# A two-helix minibinder against bacterial ribosome-binding factor A

Target, ribosome-binding factor A: MLDYKRTDRIGALMQREISDILQRQIKDPRVGFCTVTHVEVSNDLRHAKVRVSIMGDENQRQNSMAGLKNAAGFIRREIGQRLSLRYTPEIRFIRDKSVDYILTVDKLLKEIETEYGKGARVKKLY

Starting binder: MESPEEELDRVVREMKRERAKMRRAQRRNERVAPGSRASRRIERRLERHMRVVARQIDRLERVLARLQ

In silico complex, binder last:
Amino acid sequence: MLDYKRTDRIGALMQREISDILQRQIKDPRVGFCTVTHVEVSNDLRHAKVRVSIMGDENQRQNSMAGLKNAAGFIRREIGQRLSLRYTPEIRFIRDKSVDYILTVDKLLKEIETEYGKGARVKKLY
Amino acid sequence: MESPEEELDRVVREMKRERAKMRRAQRRNERVAPGSRASRRIERRLERHMRVVARQIDRLERVLARLQ
């Protein structure tokens, strides 16, 4: 059975390379701003689940997921070339709703603190 | 009775408390297999927190209207 630390290292390398491919090489207009948050590679190295956070409303997120699915073969090929893998894991994209929610709340609180955290703004409303 | 300024401070503190709970849950989700039952449970908890935050936003808007 493959060492758990080895699959973690391969996952980290794939995360770096997939992130670069998404930023620089994906031309599908359906794919909006995506962040790779985690890559989990199966113990036999045949499959990789790629967790992505996607900016936008639900329609934009669904469009991005469809575009990523269509691009998975291209991304797998690029990964094999970049990492010189004898066999490159098949790639499946999965939404990271947990990060999406955190980013939403962070944005809301930042907007509130911009208006409220400068106490003078509340006082100016008097 | 709570002033509008005091209510605003309280709502913001409550929202920050919810965010802290959500950040801890999200960090736990990073250690859980994508698409697993455990990951789905964490994501459902985060959805409940988001609904609480939505109610807090409604309260905030009412408080801000009183401060005009």

All structures and binding effects described here were computed, not measured.

## The face around target S98

When given the swaps M22->L and E30->R, the binder was predicted to bind the target better, and this candidate became the parent sequence. M22 had packed against target Y101, I102 and V105, while L22 kept only I102. E30 had grazed target H38 and R51, whereas R30 lay lightly against T37, V99 and D96, an acid that plausibly favored a positive neighbor. The pose shifted, bringing binder L8 and V12 onto target I112 but costing binder K16 its salt bridge. Neither swap could be credited alone.

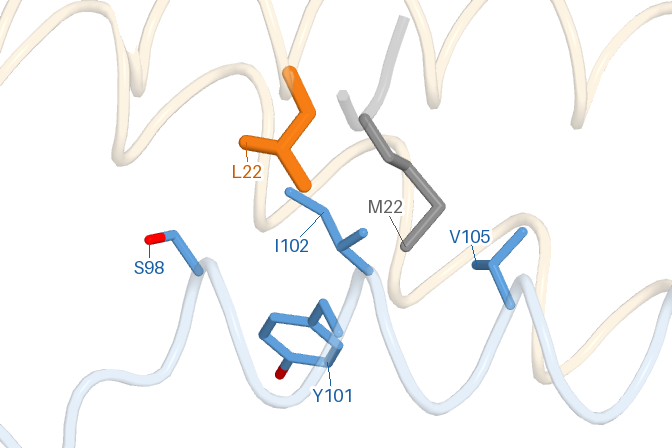
M22->L beside target S98, Y101, I102 and V105, with the old side chain gray, the new one orange and target residues blue. These views use one predicted model apiece and draw its polar contacts as dashes; the text counts only contacts that most of the models share.

M50->E, in the second helix, was predicted to improve binding and was carried forward. Like methionine, glutamate packed against target K97, S98 and Y101, but it added a hydrogen bond to the S98 backbone. Its carboxylate seemed to supply a polar anchor without sacrificing packing.

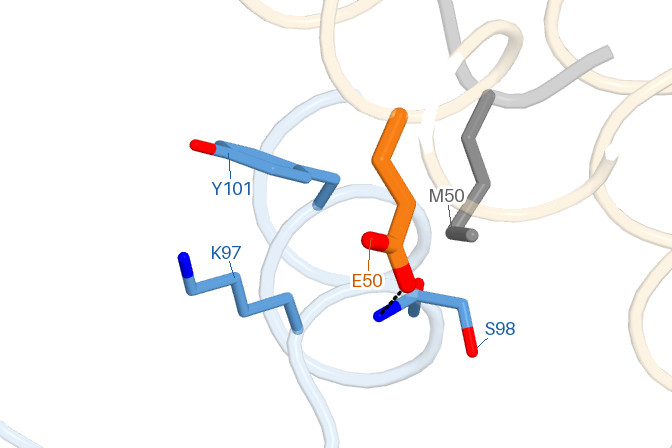
M50->E beside target K97, S98 and Y101.

## Along the target helix

Predicted binding after L22->E and L60->F was far worse than that of the parent sequence, which was retained. L22 had rested on target S98 and I102, and L60 on L108 and I112. The candidate found no reliable placement, so a charge against I102 or crowding by the ring remained guesses.

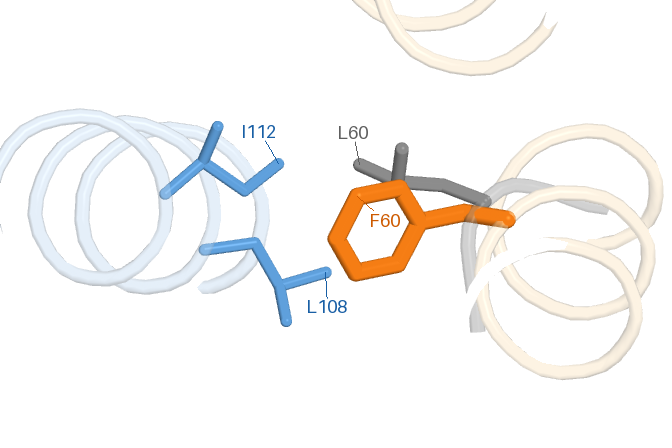
L60->F overlaid on the parent's pose, near target L108 and I112.

Against the target, the R23->K and L64->Y candidate was predicted to perform on par with the parent sequence and was not adopted. K23 kept arginine's contact with target I102 but lost the salt bridge to D106. Y64 extended leucine's contact with target I112 to L108 and Y116. Gain and loss may have canceled.

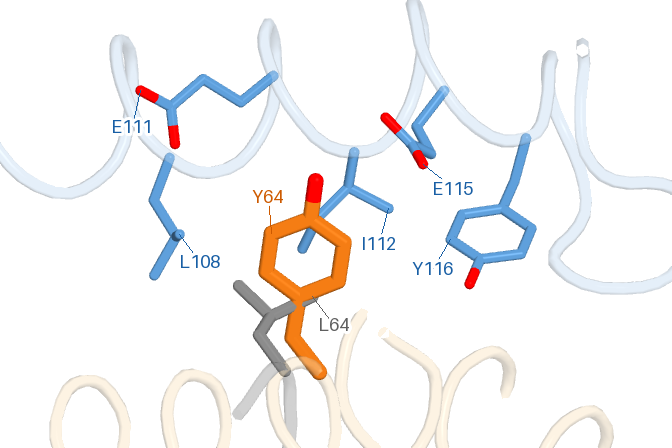
L64->Y near target L108, I112 and Y116.

With L46->F and L64->V made, recognition of the target was expected to deteriorate sharply, and both were dropped. L46 had only brushed target S98, whereas F46 packed on S98 and I102. The smaller V64 left target I112 for Y116 and L125. The pose shifted, and binder M15 lost target V105, suggesting that the new contacts came at the expense of the overall fit.

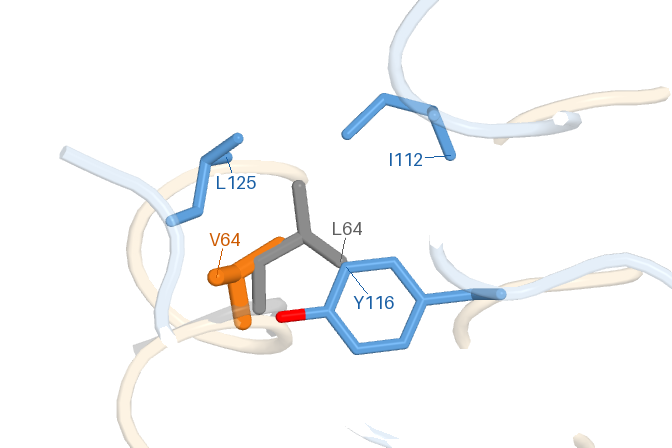
L64->V near target I112, Y116 and L125, with the old binder overlaid on the new pose.

Given L67->F, the binder was predicted to bind no differently, so leucine stayed. Both side chains packed on target Y116, and a ring at the end of the second helix found no additional partner.

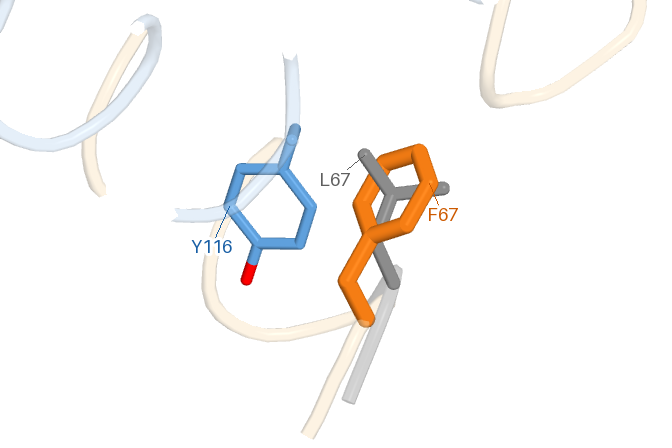
L67->F beside target Y116.

M15->F with L64->N was predicted to impair binding severely, and the pair was discarded. M15 had packed on target V105 and L64 on I112, but this candidate could not be docked with confidence. A rigid ring might have fitted poorly where methionine could flex, or polar asparagine might have spoiled a hydrophobic contact.

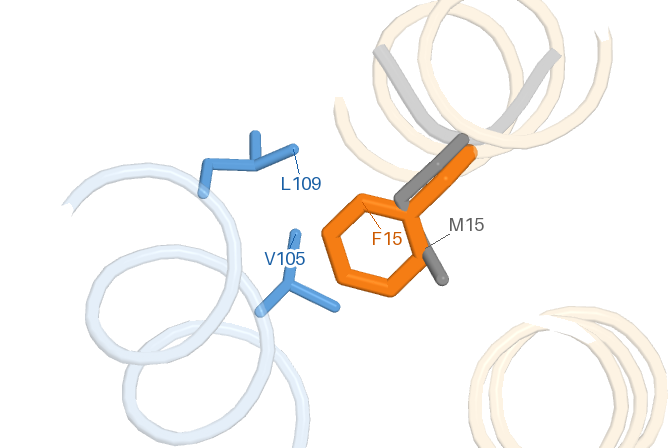
M15->F overlaid on the parent's pose, near target V105 and L109.

## Polar contacts and the rim of the interface

Computed binding after E43->R and E50->D was far worse than that of the parent sequence, which stood. E43 had formed a salt bridge with target K49, whereas R43 merely grazed R51, placing like charges together. The shorter D50 kept its packing but bonded to the side chain of target S98 instead of its backbone. Binder R30 also lost a salt bridge to target D96. Either swap could have been responsible.

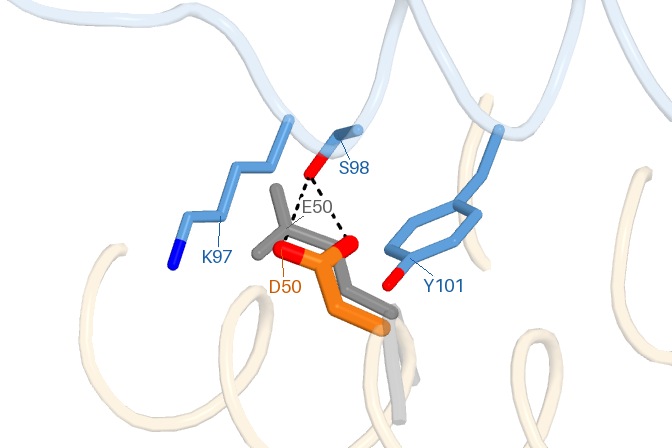
E50->D beside target K97, S98 and Y101.

The L8->Y and R30->E candidate was predicted to perform worse than the parent sequence and was set aside. Y8 packed on target I112 and Y116, just as leucine had. E30 kept arginine's contact with target H38 but could not pair with D96, making the charge reversal the likelier cause.

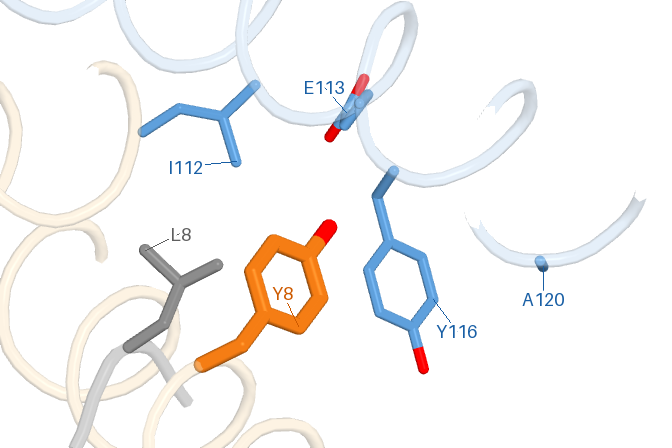
L8->Y near target I112 and Y116.

After L67->Y, recognition was expected to continue essentially unaltered, and the swap was not kept. Tyrosine packed on target Y116 as leucine and phenylalanine had, suggesting that this position tolerated varied large side chains.

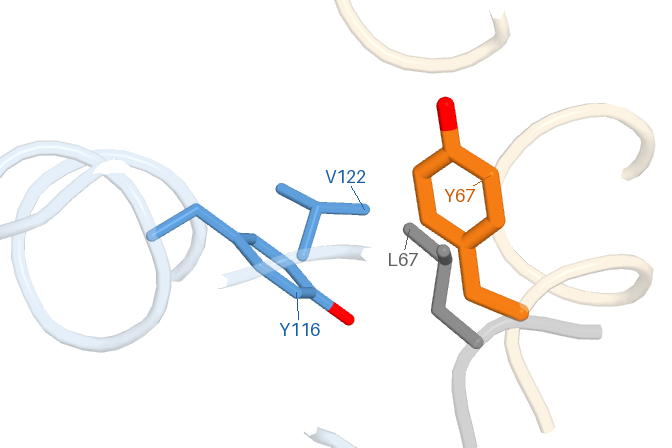
L67->Y near target Y116 and V122.

Given E43->R and E50->H, the binder was expected to bind far worse, and the parent sequence remained. No dependable pose emerged. The swaps removed the acids that had engaged target K49 and the S98 backbone. Since E43->R again came with a second swap, its own effect stayed unresolved.

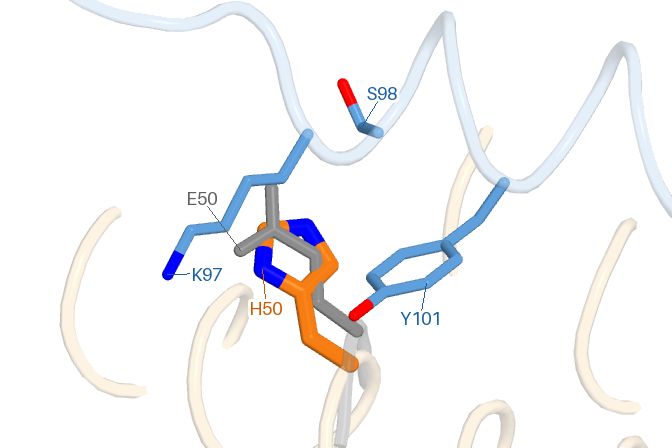
E50->H overlaid on the parent's pose, near target K97, S98 and Y101.

R23->Y with E43->D was predicted to impair binding, so neither was retained. Y23 still packed on target I102 but lacked the charge to pair with D106. D43, one carbon shorter than glutamate, lost target K49 and had no steady partner. Losing both salt bridges plausibly explained the decline.

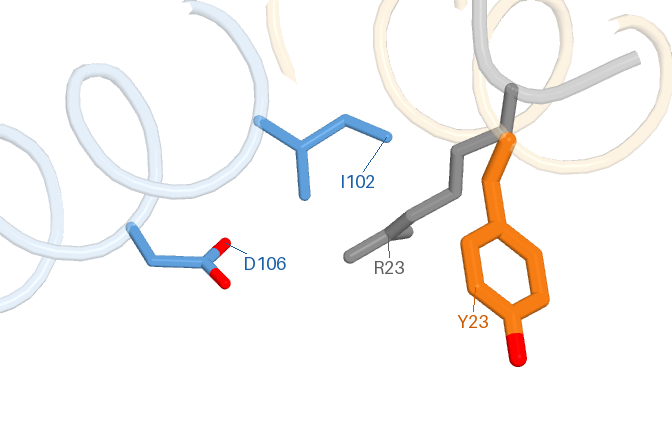
R23->Y beside target I102 and D106.

Predicted binding after D9->K was on par with that of the parent sequence, which was left unchanged. Both residues only skimmed target G119, so charge seemed to matter little at this edge of the first helix.

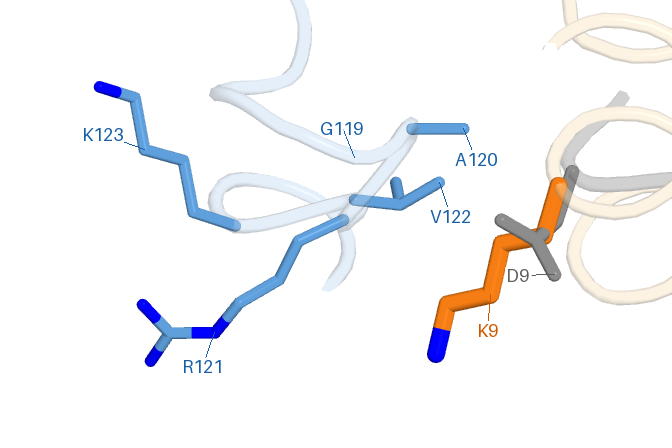
D9->K near the target segment from G119 to K123.

## The first helix and connecting loop

Against the target, the Q26->L and V32->A candidate was predicted to perform better, and it became the parent sequence. L26 kept glutamine's packing on target S98 but gave up its hydrogen bond. Loop position 32 had no steady target contact before or after. Binder R30 gained a hydrogen bond to target T37, and binder P34 packed on E40. The helix end and loop may have settled more favorably, though neither swap was isolated.

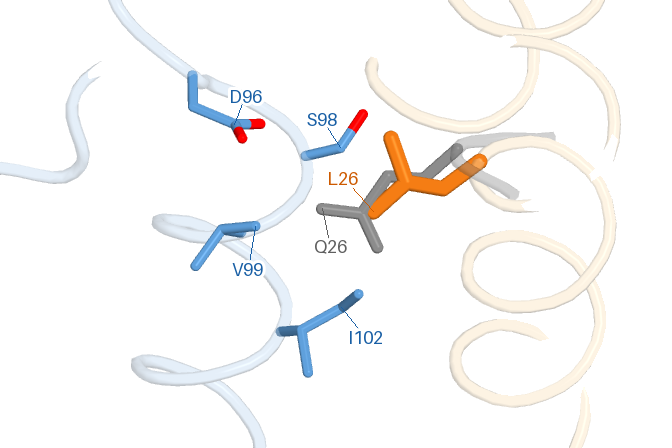
Q26->L near target D96, S98, V99 and I102.

With L22->F alone, recognition was expected to deteriorate greatly, so leucine was kept. The ring touched the same target residues, S98 and I102, but binder M15 and R19 lost target V105, and binder K16 lost L109 while regaining a salt bridge to E113. The rigid bulk probably propped the first helix away from the hydrophobic surface.

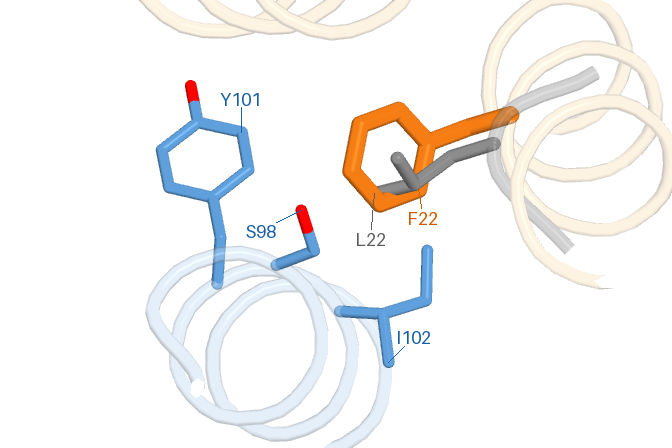
L22->F beside target S98, Y101 and I102.

Given R30->S and Q68->E, the binder was predicted to bind worse, and the candidate was dropped. R30 had packed on target T37 and H38, hydrogen-bonded to T37 and paired with D96, while short, neutral serine only brushed H38. The terminal Q68 had made just a glancing contact with target K123, which E68 lost. Arginine therefore seemed the larger loss.

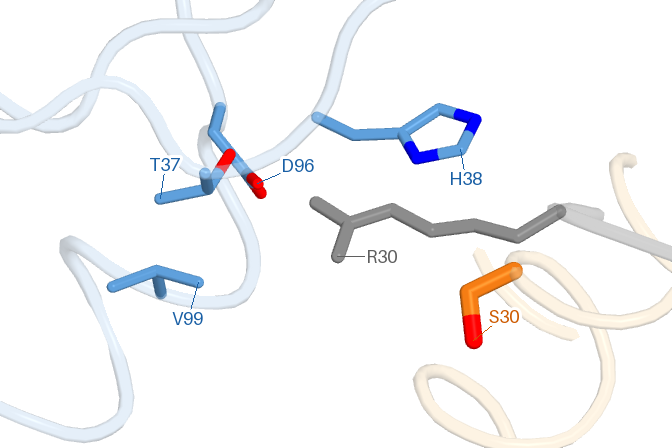
R30->S near target T37, H38, D96 and V99.

P34->T was expected to impair binding severely and was not carried forward. Proline had packed on target E40, whereas threonine hydrogen-bonded to the backbone of target T7 in a shifted pose. Binder R30 lost its bonds to target T37 and D96. Proline's rigidity may have held the loop in a shape that positioned this arginine.

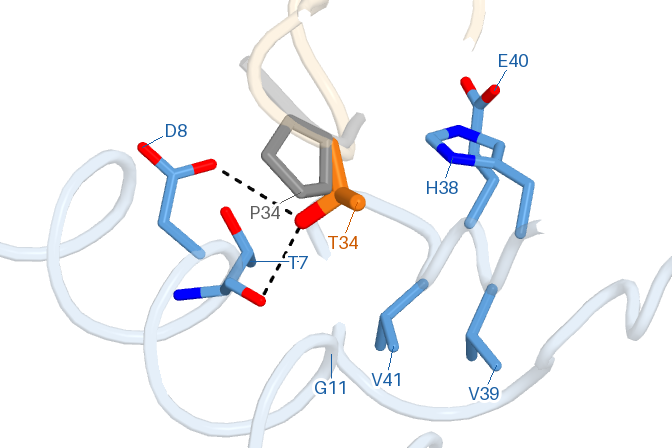
P34->T near target T7, H38 and E40, with the old binder overlaid on the new pose.

## Across both helices

Computed binding after L26->P and E50->R was far worse than that of the parent sequence, which was retained. P26 lost leucine's contact with target S98, and proline tends to distort helices. R50 kept the packing and a hydrogen bond to the S98 side chain, but lost the backbone bond and put a positive charge beside target K97. Binder R30 again lost its bonds to target T37 and D96. Both swaps were plausible causes.

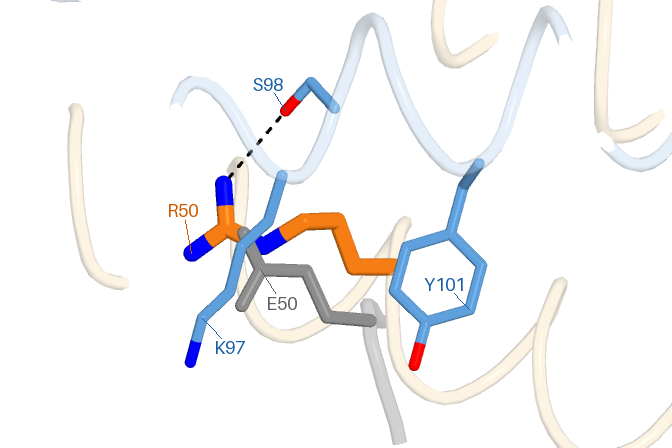
E50->R beside target K97, S98 and Y101.

The E18->T and E61->H candidate was predicted to perform about as well as the parent sequence and was not adopted. Neither glutamate had a steady target partner. T18 found none, and H61 only grazed target L108. A few contacts changed elsewhere, including loss of the bond from binder R30 to target T37, with no clear net effect.

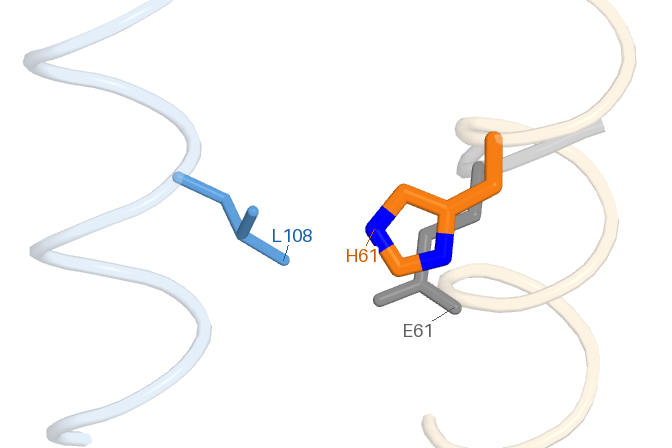
E61->H near target L108.

## The complete interface

The best design carried M22->L, Q26->L, E30->R, V32->A and M50->E. It had a confidently modelled interface and was predicted to bind far better than the starting binder.

Final binder: MESPEEELDRVVREMKRERAKLRRALRRNRRAAPGSRASRRIERRLERHERVVARQIDRLERVLARLQ

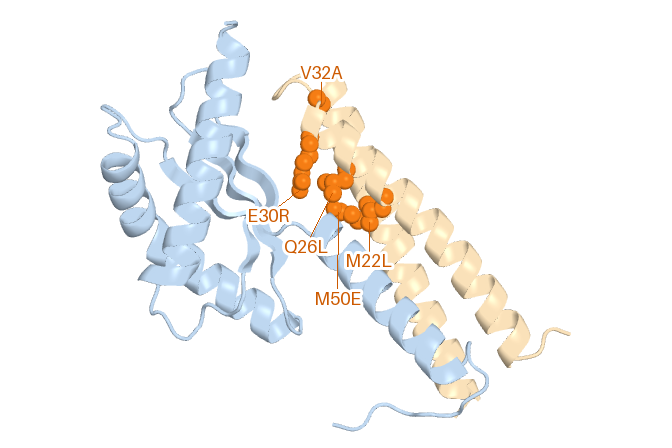
The final complex, with the target pale blue, the binder pale orange and side chains that differ from the start as orange spheres.

The predictions favored two helices covering the target's hydrophobic stripe from Y101 to Y116. Binder L8, V12, M15 and L22 lined one side, and V53, A54, I57, L60 and L64 the other, mostly with aliphatic side chains. Leucine suited position 22, where phenylalanine was strongly disfavored, and also served at 26. Rings brought no predicted gain at 67, and positions 9, 18 and 61 appeared tolerant.

Around that core, the predictions favored glutamate at binder position 50 for the target's S98 backbone, arginine at 30 for target D96 and T37, and proline at 34 in the loop. Binder R19 and R23 paired with target D106, and E43 seemed worth keeping, although it was never varied alone. Candidates that reversed the charge at 30, 43 or 50, or put small or polar residues at 64, were disfavored, always alongside another swap. Overall, the predictions argued against adding a local contact at the cost of the packing and polar anchors around it.